Designing a nanobody against a RelE/ParE family toxin

How can a binder cover exposed hydrocarbon without stranding the charged and polar groups beside it? That is the problem at this largely helical site on a bacterial RelE/ParE family toxin from a type II toxin-antitoxin system. All structures and binding outcomes here are computed, not measured.

Target sequence: MEKSKVLIFPSAKRDLQEIVDYINQQSSFDDVTLYDELVNSIGLLSQMPMRHPSIKNPLLRAKGYRVLVVRSYLVFYVVIGNVVQIRRILHGKRRYEFLL

Starting nanobody (VHH): QVQLVESGGALVQPGGSLRLSCAASGFSIGFSAIRWYRQAPGKEREWVAYILVLLGETSYEDSVKGRFTISRDDARNTVYLQMNSLKPEDTAVYYCAKPKSLLRPDEIDSWGQGTQVTVSS

Predicted starting complex, target first:
Amino acid sequence: MEKSKVLIFPSAKRDLQEIVDYINQQSSFDDVTLYDELVNSIGLLSQMPMRHPSIKNPLLRAKGYRVLVVRSYLVFYVVIGNVVQIRRILHGKRRYEFLL
Amino acid sequence: QVQLVESGGALVQPGGSLRLSCAASGFSIGFSAIRWYRQAPGKEREWVAYILVLLGETSYEDSVKGRFTISRDDARNTVYLQMNSLKPEDTAVYYCAKPKSLLRPDEIDSWGQGTQVTVSS
């Protein structure tokens, strides 16, 4: 069984750090488990990266973007060869078109 | 199956240095946190250091700050604990551990078997 490599881009790491900072301010149990769910869900992309839908925006779809949804967050990624590139992790209420 | 194997423990003189390894299998360290603990004879196991590997965030117990450093080698799925300026008080069995939660690291999912570090006076 062959698995894809998951690569977290610097922009997505920065997004994750912002989420961690937010969670540390709130001290909520639900917020702490959010980080676990985000990281676990991203890790599982190594196994079946193409199971999640392509992004609906036509220009971004042409660039190969797919979306993994975790609670209210959207994980934007592309698959190039055997590499899953995590590009951004943004709250679902944000207008993400200009951030991709 | 999740496994953690420590290695690198040895007998060293005070002031010496030692690098411990925590080799992981059954999961990717890149998406996890790794904690180091130690247990001296007759004492309770105590936390030493931790790393949130994906973000590279580290934290150290006060008595080891400036002397101990965590690093990782993702290709070997291994975390290291570099121990400098060793003291007799650092004598202990050192354990690495995988916590159940990445941001609440005091609940442990899996422990390694331990590696003995002895700093002889």

Numbering runs sequentially along each chain, not by an antibody scheme. Each variant is made from, and compared with, the best design so far, called the incumbent. The first incumbent has no reliably modelled position on the toxin.

1. Does L54Y, in the binder's CDR2 loop, give the target a stronger partner than the incumbent? No, a weaker one is predicted. The substitution trades a branched aliphatic side chain for a larger aromatic one, but neither design is placed well enough for contacts to explain the loss.

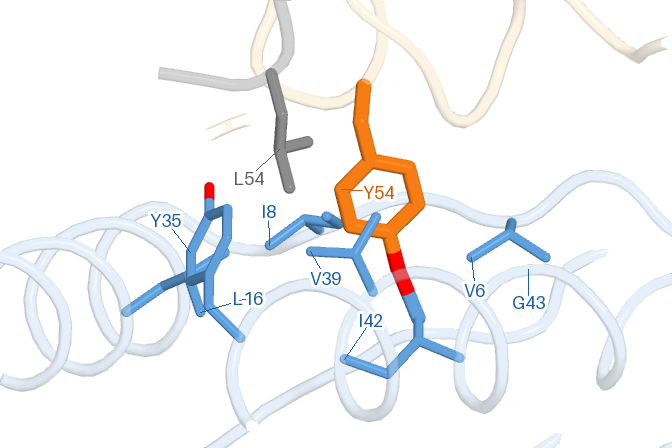
L54Y is shown near target Ile8, Leu16 and Val39, with the old side chain gray, the new one orange and target residues blue. Throughout, dashed lines are the polar contacts of just the one model drawn; the description keeps to bonds found in a majority of the models.

2. What would you expect L52W/L102I to do to binding, if anything? Probably weaken it, according to the prediction. CDR2 gains a bulky indole, while a CDR3 side chain now branches closer to the backbone. With no dependable structure of either complex, the cause remains open, and neither substitution is kept.

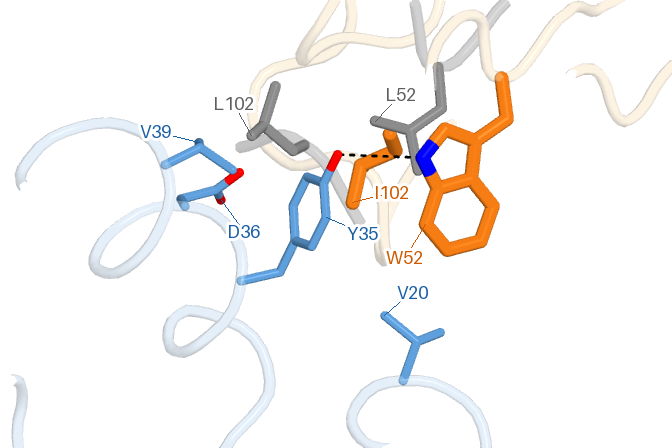
L52W/L102I is shown with target Val20, Tyr35, Asp36 and Val39.

3. Does F31L/L102P strengthen or weaken the complex? It is predicted to weaken it. CDR1 loses an aromatic ring, and proline restricts the CDR3 backbone. The binder's placement is still uncertain, so contacts offer no explanation, and the starting design stays.

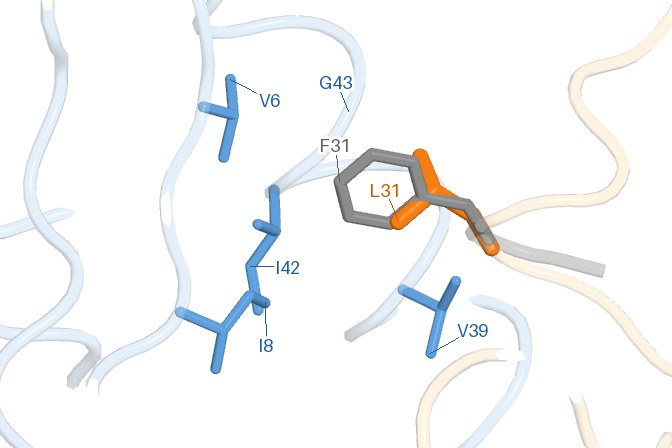
F31L is shown with target Val6, Val39 and Gly43.

4. For binding, is L52N/S101K an upgrade or a downgrade? Neither; it is computed to be a sideways move. CDR2 gains a polar amide and CDR3 a positive charge. Since neither design settles convincingly on the target, the tie says little about what these positions tolerate, and the incumbent stands.

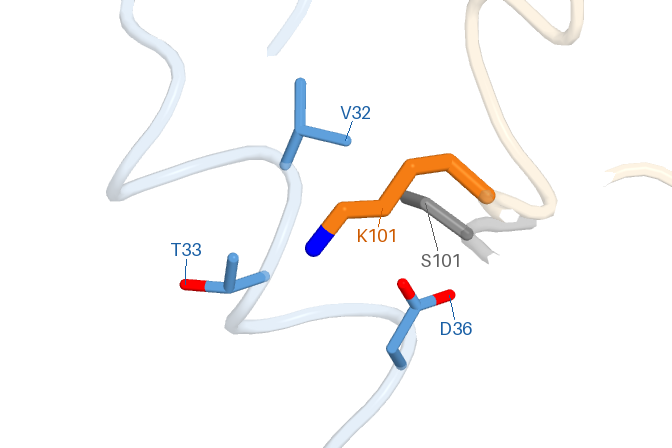
S101K is shown with target Val32, Thr33 and Asp36.

5. What is the likely effect of L54I? A large gain in predicted binding. The previously unplaced binder now takes a defined position, with its Ile54 against target Ile8, Leu16 and Val39. Leucine and isoleucine are isomers, so shape probably decides: a branch next to the backbone may suit this nonpolar patch better than leucine's more distant fork or tyrosine's ring. This variant becomes the incumbent.

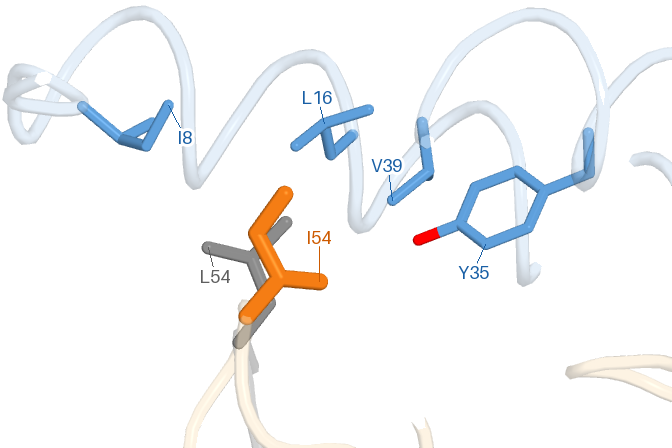
L54I is shown with target Ile8, Leu16, Tyr35 and Val39.

6. Does A33S/L102V make a stronger partner for the target? No, a far weaker one is predicted. In the incumbent, CDR1's Ala33 makes no lasting target contact, whereas binder Leu102 rests against target Tyr35 and Val39 and hydrogen bonds through its backbone to target Asp36. The variant has no reliable placement and is dropped. Valine may be too short here, although the serine could also contribute.

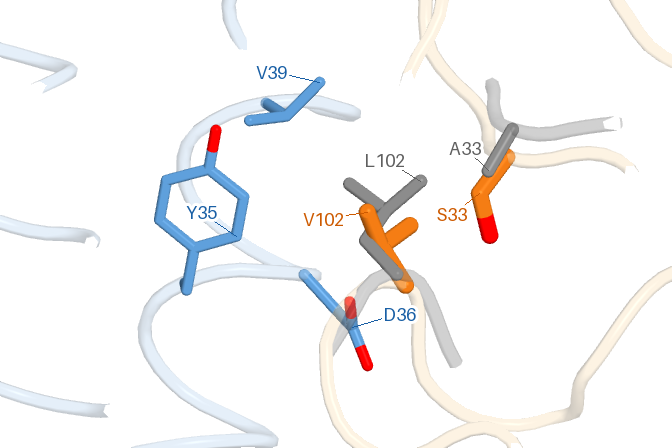
A33S/L102V is shown with target Tyr35, Asp36 and Val39.

7. What, if anything, should S28T do to binding strength? Probably nothing, as modelled. Threonine adds a methyl group and keeps the hydroxyl, but neither side chain at this CDR1 position consistently reaches the target. The incumbent is unchanged.

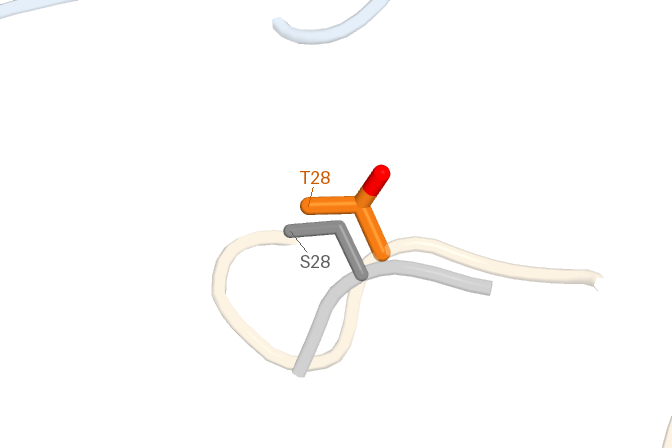
S28T is shown with no target residue close enough to draw.

8. Does S101I/L102D strengthen or weaken the complex? It weakens it greatly in the prediction. Binder Ser101 hydrogen bonds to target Asp36 in the incumbent, and isoleucine has no hydroxyl to offer. Binder Asp102 would bring negative charge near that same carboxylate while giving up leucine's nonpolar packing. Either change could explain why the variant loses its defined position, and both are discarded.

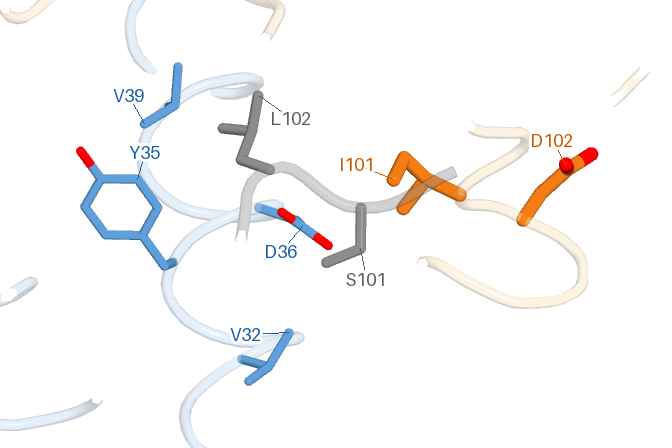
S101I/L102D is laid onto the earlier design's pose, beside target Val32, Tyr35, Asp36 and Val39.

9. Is F31W/L103R an upgrade or a downgrade for binding? A steep predicted downgrade. Binder Phe31 lies against target Val6, Val39 and Gly43, and binder Leu103 against target Val20, Ile23 and Tyr35. Tryptophan may crowd the first patch, and arginine may bury a charge in the second. The variant cannot be placed with confidence, and its two effects cannot be separated.

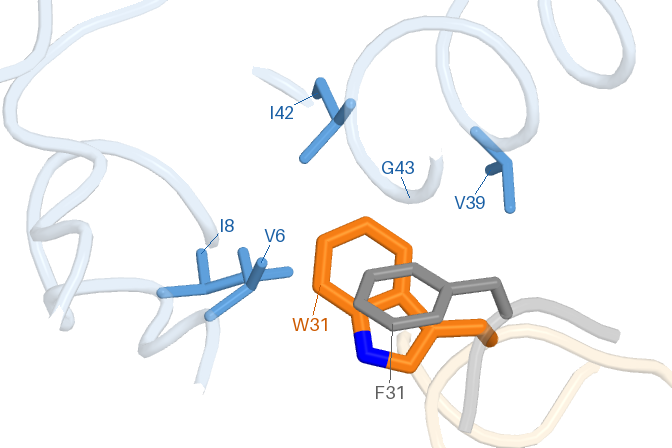
F31W is shown with target Val6, Ile8, Val39 and Gly43.

10. What is L102Y likely to do? Cause a large loss in predicted binding. Leucine's packing against target Tyr35 and Val39, and its backbone bond to target Asp36, give way to an uncertain arrangement. This single substitution shows that binder position 102 matters in its own right, perhaps because a broad, rigid ring cannot fit where an aliphatic chain does.

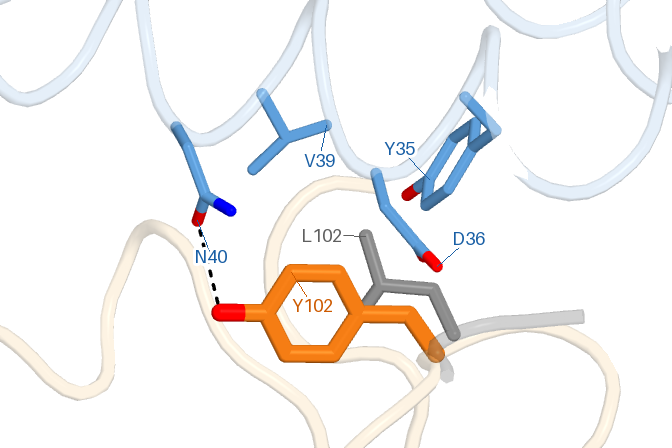
L102Y is shown with target Tyr35, Asp36, Val39 and Asn40.

11. Does K100V give the target a stronger partner? No, a roughly equivalent one is predicted. CDR3's Lys100 only grazes target Asp36, and valine does the same. The opposite charges apparently contribute little at such a glancing contact. The incumbent keeps its lysine.

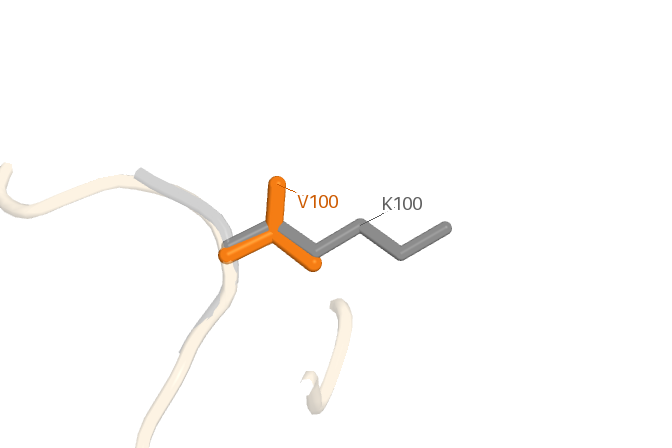
K100V is shown with no target residue near enough to include.

12. What would you expect of L102P alone? Much weaker binding, by the computation. The variant has no trustworthy position on the toxin. Proline lacks the amide hydrogen that binder Leu102 probably donates to target Asp36, and its ring is unlikely to match leucine's reach toward target Tyr35 and Val39. It may also distort the loop.

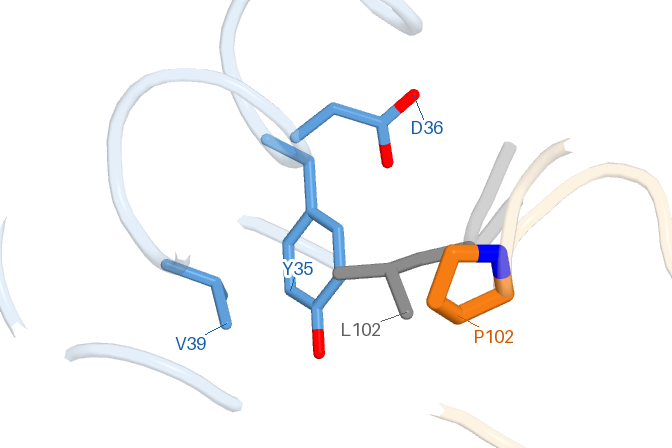
L102P is shown with target Tyr35, Asp36 and Val39.

13. Does S28T/G30L strengthen or weaken the complex? It is predicted to strengthen it. In CDR1, Thr28 still makes no lasting contact, while Leu30 brushes target Val6, where glycine had no steady partner. Binder Ile54 meanwhile loses its contact with target Val39. Since S28T alone is neutral, G30L is the likelier cause, though so light a touch hardly explains the gain. Both substitutions enter the incumbent.

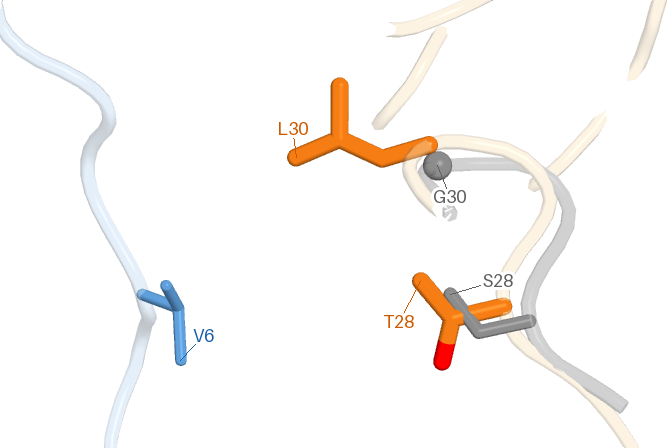
S28T/G30L is shown with target Val6.

14. For binding, is L102N/L103S an upgrade or a downgrade? A major downgrade is predicted. In the incumbent, Leu102 retains its contacts with target Tyr35, Asp36 and Val39, and binder Leu103 now meets target Ile23, Val32 and Tyr35. Two small polar side chains would cover this mostly nonpolar surface poorly, which plausibly explains why the variant has no settled placement. Neither is kept.

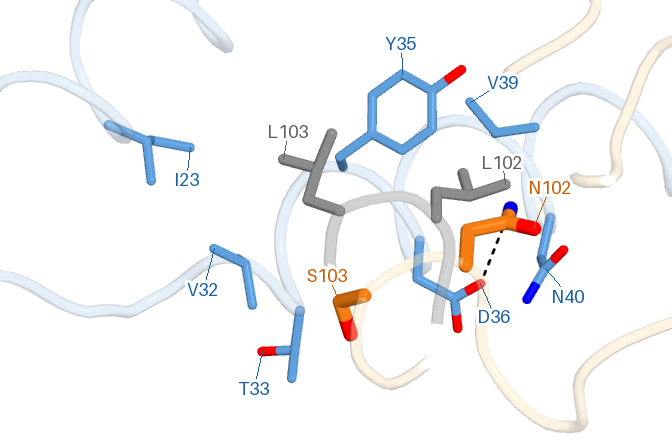
L102N/L103S is shown with target Ile23, Val32, Tyr35 and Val39.

15. What is the likely effect of L55V/R104W? A loss in predicted binding. CDR2's Leu55 spans target Lys13, Leu16, Gln17 and Val20, whereas the shorter valine reaches only Leu16. In CDR3, Trp104 keeps arginine's contact with target Val32 and adds target Ser27. The lost helix coverage may outweigh that addition, but neither substitution is tested alone. The incumbent stays.

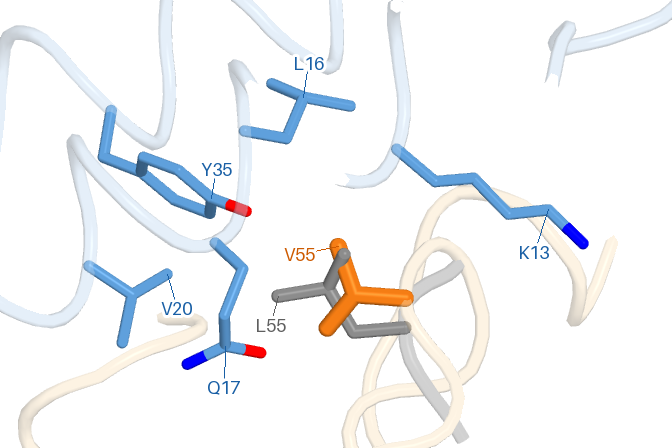
L55V is shown with target Lys13, Leu16, Gln17 and Val20.

16. Does E57N/L102K give the target a stronger partner than the incumbent? Yes, a stronger one is predicted. CDR2's Asn57 keeps glutamate's hydrogen bond to target Gln17 while removing a negative charge near target Asp21. Binder Lys102 preserves leucine's packing against target Tyr35 and Val39 and the backbone bond to Asp36, then adds a salt bridge to Asp36 and a hydrogen bond to target Asn40. Its flexible hydrocarbon stem seems to stand in for leucine while its charged tip reaches polar partners. Elsewhere, binder Leu52 gains contact with target Tyr35, and binder Ile54 regains target Val39. Either substitution could drive the gain, and both are kept.

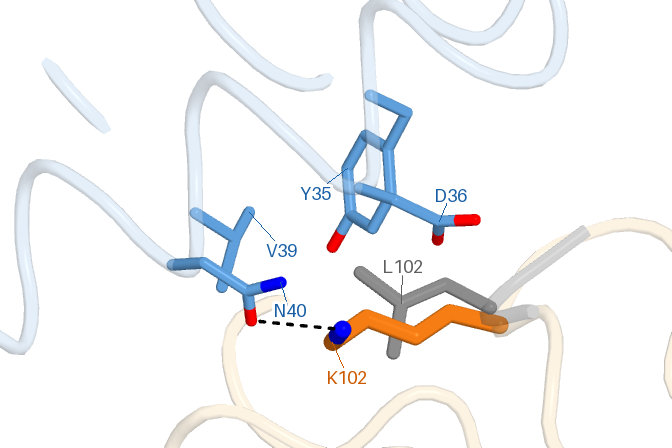
L102K is shown with target Tyr35, Asp36, Val39 and Asn40.

The best design overall carries S28T/G30L/L54I/E57N/L102K. It is predicted to bind far better than the start, with moderate confidence in its modelled interface.

Final sequence: QVQLVESGGALVQPGGSLRLSCAASGFTILFSAIRWYRQAPGKEREWVAYILVILGNTSYEDSVKGRFTISRDDARNTVYLQMNSLKPEDTAVYYCAKPKSKLRPDEIDSWGQGTQVTVSS

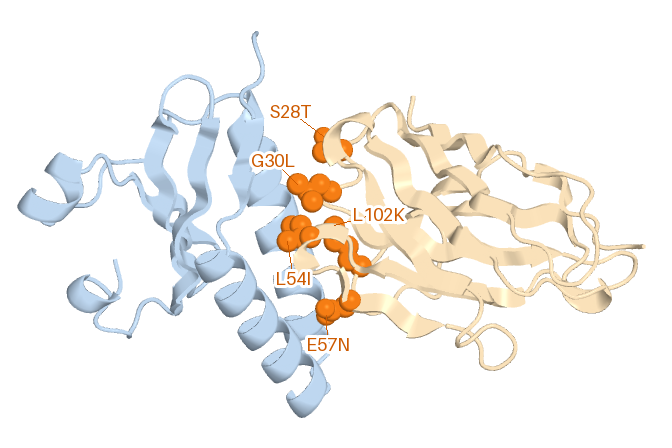
The final complex is shown with the target pale blue, the binder pale orange and side chains that differ from the start as orange spheres.

What does this target want from a binder? The predictions favor closely fitted nonpolar side chains from all three loops. Binder Phe31 covers target Val6, Val39 and Gly43; binder Leu52, Ile54 and Leu55 cover the helical surface around target Leu16, Val20, Tyr35 and Val39; and binder Leu103 and Arg104 extend the packing to target Ile23 and Val32. The clearest preference is for isoleucine over leucine or tyrosine at binder position 54, and leucine at 30 probably helps.

Around that core, they favor matched polar groups: binder Ser101 for target Asp36, a neutral amide at binder position 57 for target Gln17, and at binder position 102 a long aliphatic chain, apparently best with a positive tip. They argue directly against proline or tyrosine at 102. Less certainly, because the evidence comes from paired substitutions, they discourage negative charge near target Asp21 or Asp36, a larger ring at binder position 31, shorter side chains at 55 or 102, and polar or charged ones at 103.